Scientist: The target is the head decoration protein from Blastopirellula, with this sequence: MSYYDAVKDNWRAFGDIEEVAYADAAGETSGVKARVIEPDEKSLAKVDGLAALPGAYATLVLWDATLAGKKPVGGGVITQFDGTKWTVQAVQGAQWNTQWRCLCIRHRA

The starting minibinder is: DYKRRLRRAHEKYKRKLRRLRERGGSESEEDVLMLAFFLEAKRIGKKNGLEYVVFEDEDDYFVFRFN

Predicted complex (target, then binder):
């Protein structure tokens, strides 16, 4: 059993998992398990030039096993159930590539 | 040279990340460092007409989109 196989479904252990859709130029997939992480407010206040609106940035962690073989890329769009959309700015692999950490900018309503 | 400035921004992020981890920093704090790195890279990249930049080495894989 690989480390990937041991960890690939561990989204089930998180209490804040939601389902999102992911889309890019190659297509769209739904039913993606995701976790939304807000930036630390205290640390954010110290970053000059980030007098950004609350909720403008977030890290959306997508579980690889639920992406139907897709890999997130810059420019990809993640859509939450309530219709909120995020554009992926940066992608980082984590946990033996079972999770993709996506730094995102929220679309304005 | 903007390429050198981008490389320096990436190395600065790495140093700050290492220090944050040494003092037990949270996941949310690490994400702010990544955001700060992205914004610095965006400023440099847009000034030089870049639509995106890739930072890839043995530790990292980042694709930053500047629009």
């Amino acid at each position: 059993m690989s480390y990937y196989d041991a960890v690939k479904d561990n989204w089930r252990a998180f209490g804040d998992i939601e389902e999102v859709a992911y889309a890019d130029a190659a297509g769209e997939t739904s039913g993606v398990k995701a976790r939304v992480i807000e930036p630390d407010e205290k640390s954010l206040a110290k970053v000059d030039g980030l007098a950004a609106l609350p909720g403008a940035y977030a890290t959306l962690v997508l579980w690889d096993a639920t992406l139907a073989g897709k890999k997130p890329v810059g420019g990809g769009v993640i859509t939450q159930f309530d219709g909120t959309k995020w554009t992926v700015q940066a992608v980082q692999g984590a946990q033996w590539n079972t999770q993709w950490r996506c730094l995102c900018i929220r679309h304005r309503a | 040279d903007y390429k050198r400035r981008l490389r320096r921004a990436h190395e600065k992020y790495k140093r700050k990340l290492r220090r944050l981890r040494e003092r037990g920093g949270s996941e949310s704090e690490e994400d702010v460092l990544m955001l700060a790195f992205f914004l610095e890279a965006k400023r440099i990249g847009k000034k030089n007409g870049l639509e995106y930049v890739v930072f890839e080495d043995e530790d990292d894989y980042f694709v930053f989109r500047f629009n």

Colleague: Every structure and binding outcome here is a computed prediction rather than a measurement.

Scientist: The first trial is F38Q. The binder's Phe38, in its second helix, rests against target Gln89 and Leu103. How would this change engagement with the target?

Colleague: It weakens predicted engagement, and no reliable pose emerges. Polar glutamine probably covers Leu103 less well than an aromatic ring. The starting design remains the incumbent, our best so far.

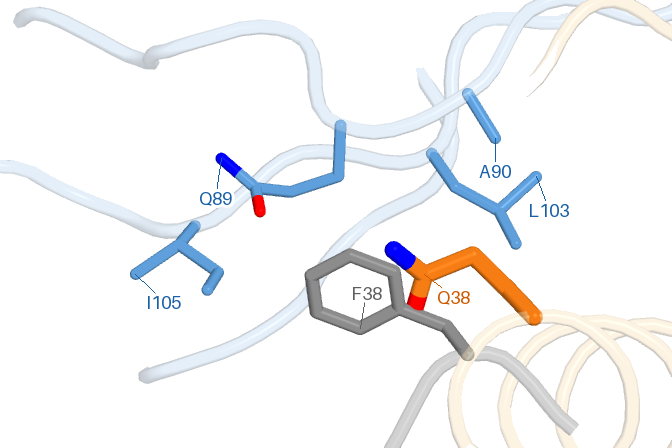
F38Q beside target Gln89 and Leu103, with the old side chain gray, the new one orange and target residues blue. The close-ups each come from a single predicted structure, whose polar contacts are dashed; the text goes by what most predictions agree on, which may be fewer bonds.

Scientist: Binder Val63, in the second strand, only grazes target Gln89, Ala90 and Val91. Weaker or stronger with V63M?

Colleague: Neither, as predicted, so the incumbent stays. Met63 makes a backbone hydrogen bond with target Val91, but that needs no particular side chain, which may explain the indifference.

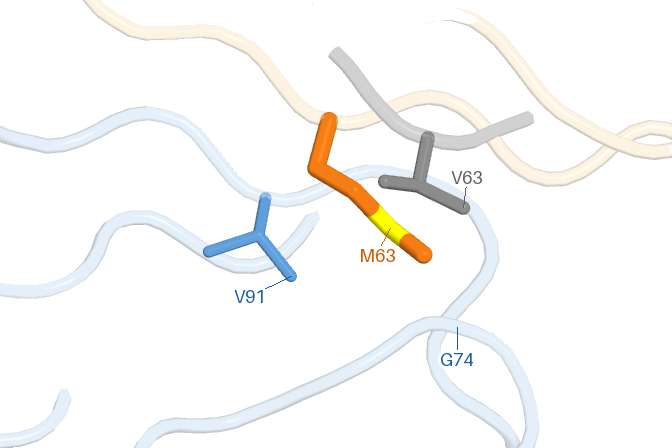
V63M with target Gly74 and Val91.

Scientist: Next door, binder Phe64 lies against target Ala90. Suppose I say F64Y would impair recognition. True?

Colleague: True, in the prediction, and the binder has no dependable placement. Tyrosine adds only a hydroxyl, which may be awkward to accommodate at this nonpolar contact.

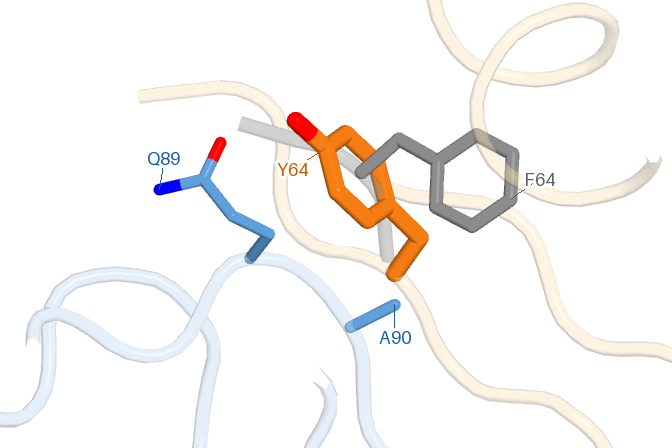
F64Y with target Gln89 and Ala90.

Scientist: Back to binder Phe38 and its partners, target Gln89 and Leu103. Should F38D be considered a gain-of-binding variant?

Colleague: No, it is predicted to lose binding, with no trustworthy pose. Like glutamine, aspartate removes the ring, and burying its charge against leucine would probably be costly.

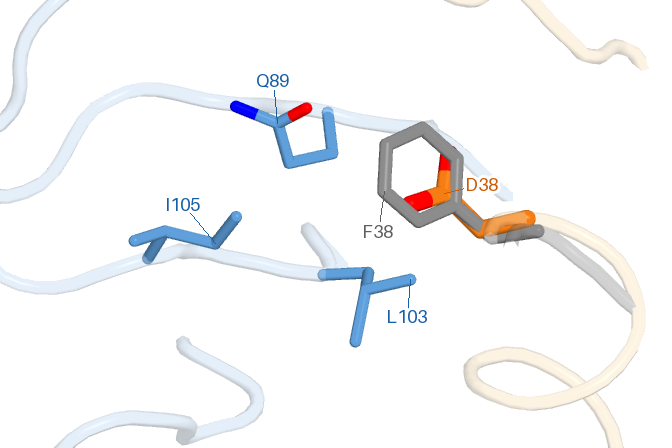
F38D with target Gln89, Leu103 and Ile105.

Scientist: Binder Ser28, early in the second helix, hydrogen-bonds to the backbone of target Glu38 and sits against Asp40, sharing a backbone hydrogen bond with it. Estimate whether S28W improves, impairs or maintains binding.

Colleague: It likely impairs it, and the predicted placement is uncertain. Tryptophan is probably too bulky for such a close approach to the target's loop.

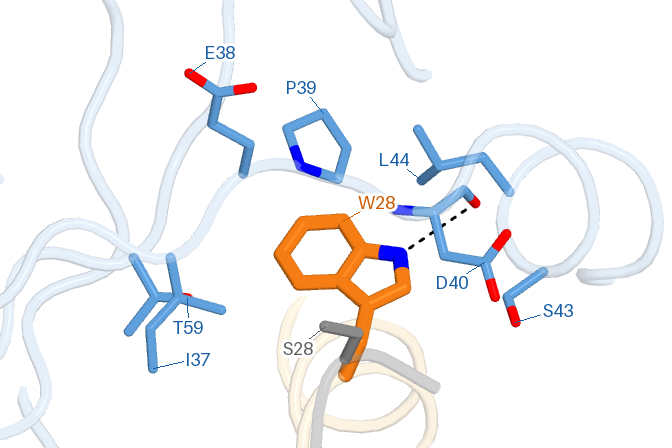
S28W with target Glu38, Pro39 and Asp40.

Scientist: Binder Glu27 forms salt bridges with target Arg35 and Arg101 and touches Ile37. Binder Leu35 meets target Leu50, Tyr57 and Leu103, while binder Val63 is barely involved. How would E27L+L35T+V63L change engagement?

Colleague: It greatly weakens predicted engagement, leaving no credible pose. Losing the salt bridges and putting a small polar residue against a hydrophobic patch could both hurt, but their effects can't be separated.

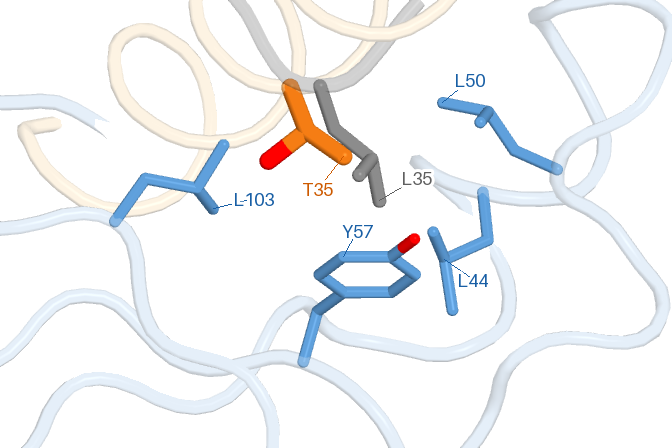
L35T with target Leu50, Tyr57 and Leu103.

Scientist: Binder Ser28 again, which bonds to the target backbone at Glu38 and Asp40. Weaker or stronger with S28D?

Colleague: Weaker, by prediction, and without a reliable pose. Aspartate would bring negative charge to an already acidic loop. Together with tryptophan, that suggests a site for something small and neutral.

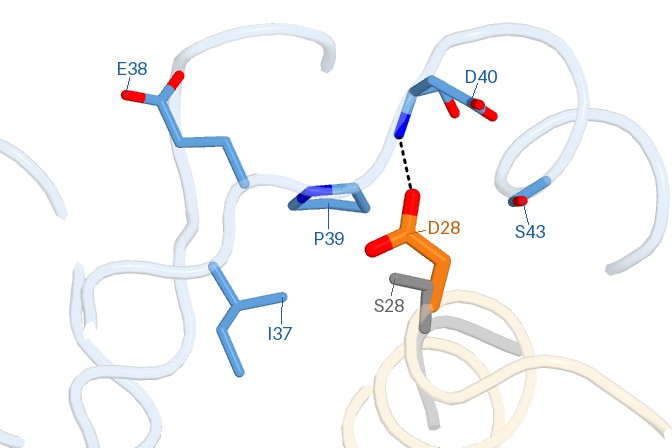
S28D with target Glu38, Pro39 and Asp40.

Scientist: Binder Met34 contacts target Ala90 and Leu103, binder Phe64 contacts Ala90, and binder Arg65 pairs its backbone with target Gln89. M34L+F64Y+R65K would impair recognition: true?

Colleague: True, predicted recognition suffers and the placement is unresolved. F64Y is unfavorable alone, so the other substitutions can't be judged. We still have the starting design.

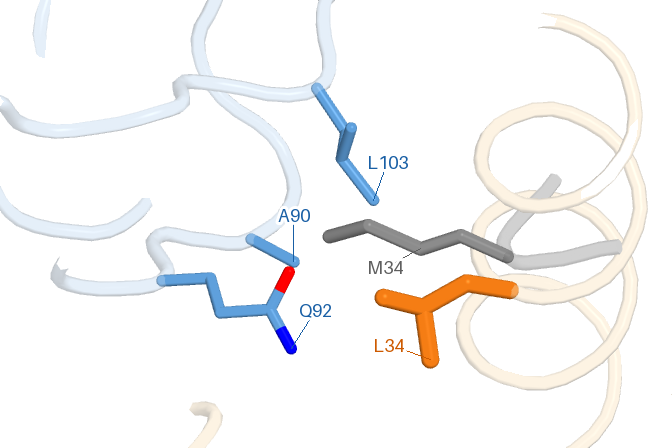
M34L with target Ala90, Gln92 and Leu103.

Scientist: Binder Asp60, at the start of the second strand, just brushes target Gln92. Is D60E a gain-of-binding variant?

Colleague: Yes, the predicted gain is large, and it becomes the incumbent. Glu60 hydrogen-bonds to target Gln92 and lies against Ala94. Binder Asp59 gains a backbone hydrogen bond with target Gln95, and binder Tyr61 settles on target Gly93 and Ala94. The extra methylene may provide the reach that helps this whole segment seat along the target's strand.

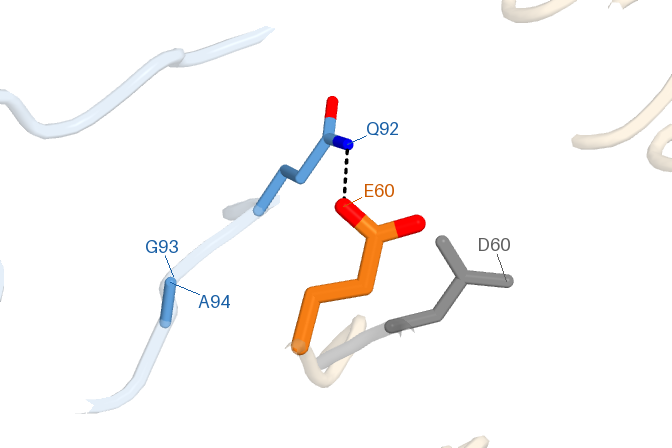
D60E with target Gln92, Gly93 and Ala94, the old binder laid onto the new pose.

Scientist: In this incumbent, binder Leu35 rests on target Tyr57 and Leu103. What is your estimate for L35I?

Colleague: It likely impairs binding, so the prediction keeps the incumbent. Ile35 retains both contacts and adds target Pro39 and Leu50. However, binder Ser28 loses its hydrogen bonds to target Glu38 and Asp40, and binder Val32 leaves Asp40. In this context, isoleucine's branching may shift the helix.

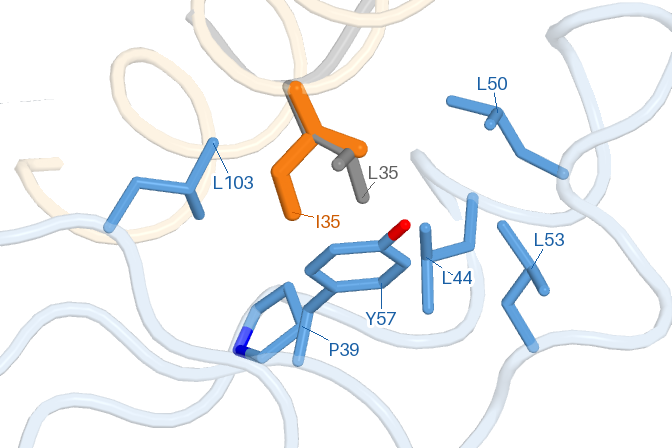
L35I with target Pro39, Leu50, Tyr57 and Leu103.

Scientist: Now L35I+K46R+F62I. Binder Leu35 has those same partners, binder Lys46 in the second helix has no steady contact, and binder Phe62 leans on target Gln92. How would engagement change?

Colleague: It strengthens predicted engagement, and all three substitutions carry forward. Ile35 touches target Pro39, Leu44, Tyr57 and Leu103. Ile62 stays on target Gln92, joined by binder Met34, while Arg46 makes no lasting contact. Binder Ser28 and Glu60 lose their hydrogen bonds to target Glu38 and Gln92, respectively, and binder Phe38 loses a contact with target Ala90. Since L35I alone does worse, its companions evidently matter, though the contacts don't show how.

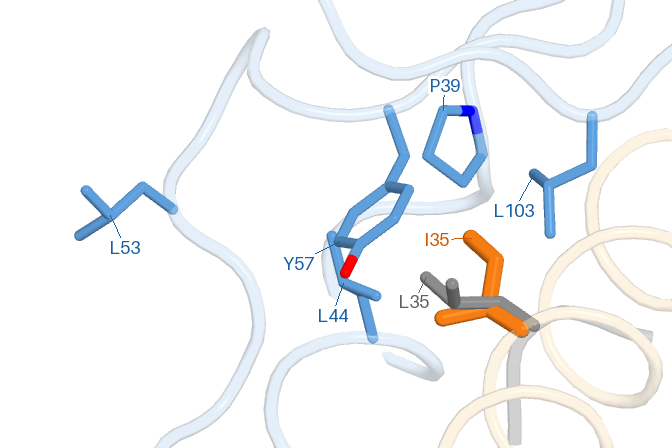
L35I with target Pro39, Leu44, Tyr57 and Leu103.

Scientist: Binder Glu27 still pairs with target Arg35 and Arg101. Binder Glu60 now only skims target Gly93 and Ala94, whereas binder Tyr61 lies on both and shares a backbone hydrogen bond with Gly93. Weaker or stronger with E27V+E60Q+Y61R?

Colleague: Much weaker, as modelled. Val27 cannot form salt bridges, Arg61 hardly reaches the target strand, and binder Asp59 loses its bond to target Gln95. Gln60 does hydrogen-bond to target Gln92. Both ends of the interface lose contacts, so no single substitution takes the blame.

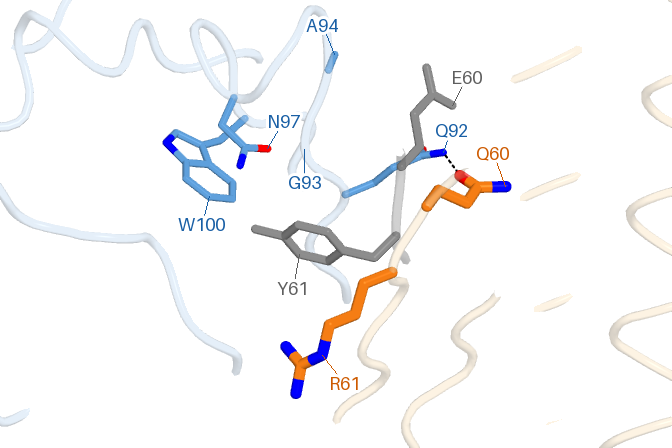
Y61R and E60Q with target Gln92, Gly93, Ala94 and Trp100.

Scientist: Binder Phe38 covers target Gln89 and Leu103, binder Asp59 in a loop bonds to the backbone of target Gln95, and binder Glu60 makes only glancing contact. F38N+D59I+E60T would impair recognition: true?

Colleague: True, and severely in the prediction. Asn38 and Thr60 scarcely touch the target, Ile59 has no steady contact, and binder Tyr61 loses its hold on target Gly93 and Ala94. That fits the earlier polar replacements of Phe38, although the other substitutions may contribute.

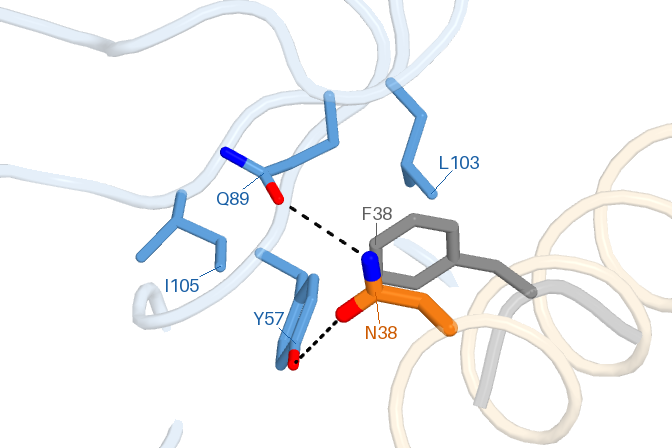
F38N with target Tyr57, Gln89 and Leu103.

Scientist: Take Y61T alone, replacing the binder tyrosine that lies over target Gly93 and Ala94. Does it count as a gain of binding?

Colleague: No, it brings a large predicted loss. Thr61 only grazes the strand, and its backbone bond to target Gly93 disappears, as do binder Asp59's bond to target Gln95 and binder Asp31's to target Thr59. Binder Glu60 regains its bond to target Gln92, without rescuing the design. Glycine and alanine leave a flat surface that a broad ring probably covers best.

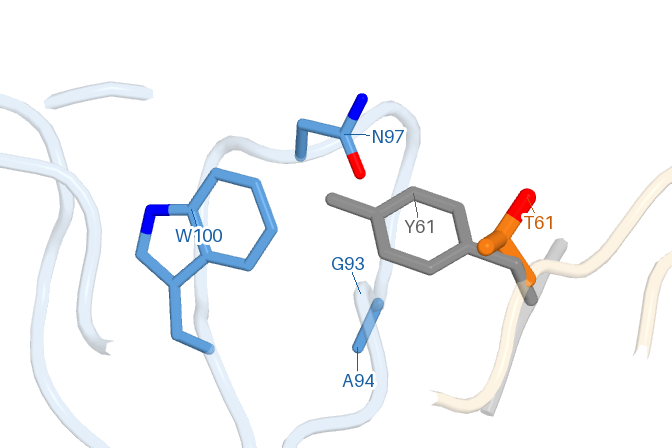
Y61T with target Gly93, Ala94 and Trp100.

Scientist: Next is D59F+Y61N+F64Y. Binder Asp59 bonds to target Gln95, binder Tyr61 covers target Gly93 and Ala94, and binder Phe64 meets target Ala90. Does it improve, impair or maintain binding?

Colleague: It is expected to impair it greatly. Phe59 merely brushes target Gly93, Asn61 keeps the backbone bond without the packing, and Tyr64 still meets Ala90. Binder Glu27 loses its salt bridge to target Arg101, and binder Arg65 its bond to target Gln89. The missing ring at 61 is a plausible cause, but F64Y is also suspect.

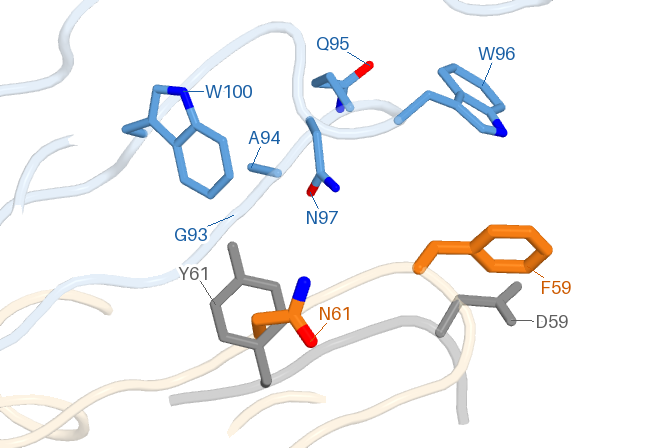
Y61N and D59F with target Gly93, Ala94, Gln95 and Trp96.

Scientist: Binder Asp31, in the second helix, touches and hydrogen-bonds to target Thr59 and forms a salt bridge with target Arg101. How would D31T change engagement?

Colleague: It strengthens predicted engagement and gives us a new incumbent. Thr31 gives up the salt bridge but keeps a hydrogen bond to Thr59 and adds packing against target Pro39. Binder Ser28 recovers its bond to target Glu38, binder Met34 contacts target Leu103, and binder Glu29 no longer holds its charge close to target Asp40. Threonine's hydroxyl and methyl probably suit this partly nonpolar spot, and binder Glu27 still pairs with Arg101.

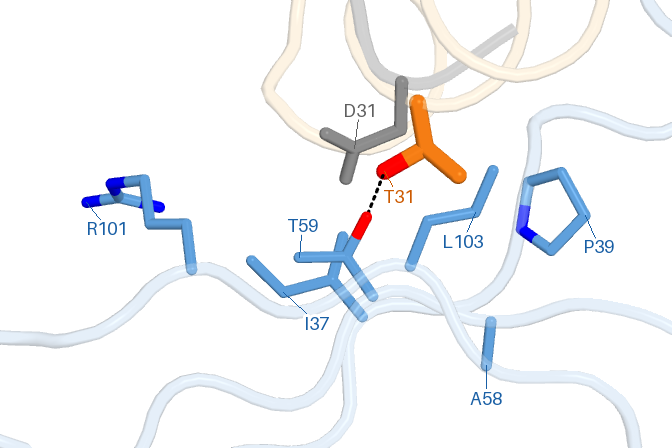
D31T with target Pro39, Thr59 and Arg101.

Scientist: Binder Arg65, in the second strand, lies against target Gly74 and Gly75 and shares a backbone hydrogen bond with Gln89. Weaker or stronger with R65P?

Colleague: Far weaker, the prediction says. Pro65 touches target Gly74 and Gln89, but the hydrogen bond is gone, and binder Met34 leaves target Gln92. Proline lacks an amide hydrogen and constrains the backbone, so it probably disrupts strand pairing.

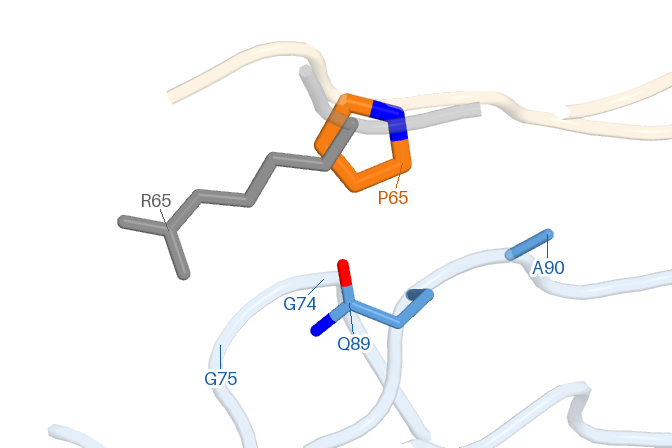
R65P with target Gly74, Gly75 and Gln89.

Scientist: Binder Glu56, in the first strand, has no steady contact, binder Asp59 now barely meets target Ala94 and Gln95, and binder Arg65 is as before. E56P+D59E+R65P would impair recognition: true?

Colleague: True, by a wide predicted margin. Neither proline holds a steady contact, and Glu59 only skims target Gly93. Binder Tyr61 loses Gly93, and binder Ile62 loses target Gln92. R65P alone is very damaging, so this says little about the other substitutions.

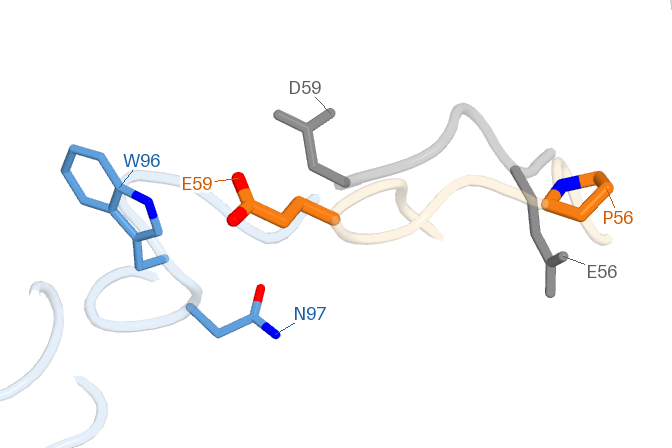
D59E and E56P with target Trp96 and Asn97, the old binder laid onto the new pose.

Scientist: Which design is best overall?

Colleague: The one carrying D31T+L35I+K46R+D60E+F62I. It is predicted to bind far better than the start, with a confidently modelled interface. Its sequence is: DYKRRLRRAHEKYKRKLRRLRERGGSESEETVLMIAFFLEAKRIGRKNGLEYVVFEDEDEYIVFRFN

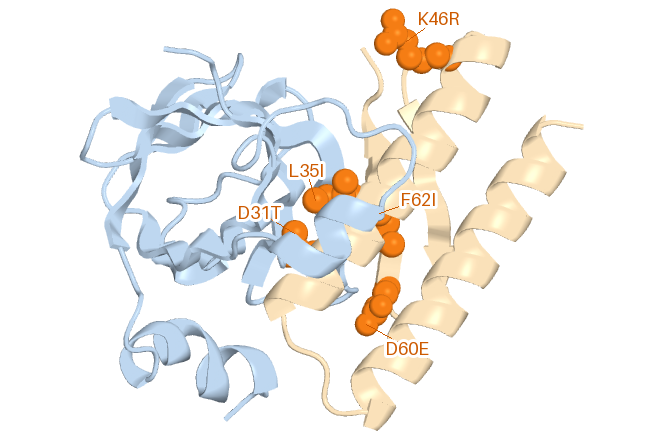
The final complex, with the target pale blue, the binder pale orange and side chains that differ from the start as orange spheres.

Scientist: What does this target want from a binder?

Colleague: The predictions favor a helix and a strand working together. On the binder's helix, they favor small, neutral Ser28 at the target's acidic loop, Thr31 between target Pro39 and Thr59, and aromatic Phe38 over target Leu103. Binder Val32, Met34, Ile35 and Leu39 supply further hydrophobic packing, although isoleucine at 35 is favored only alongside K46R and F62I. Binder Glu27 complements target Arg35 and Arg101, but is never tested alone.

On the binder's strand, they favor glutamate over aspartate at 60, the Tyr61 ring over target Gly93 and Ala94, and Phe64 against target Ala90. Binder positions 61, 63 and 65 pair their backbones with target Gly93, Val91 and Gln89, with 63 tolerating valine or methionine.

They disfavor bulk or negative charge at binder position 28, polar replacements at 38, loss of the ring at 61, tyrosine at 64 and proline at 65.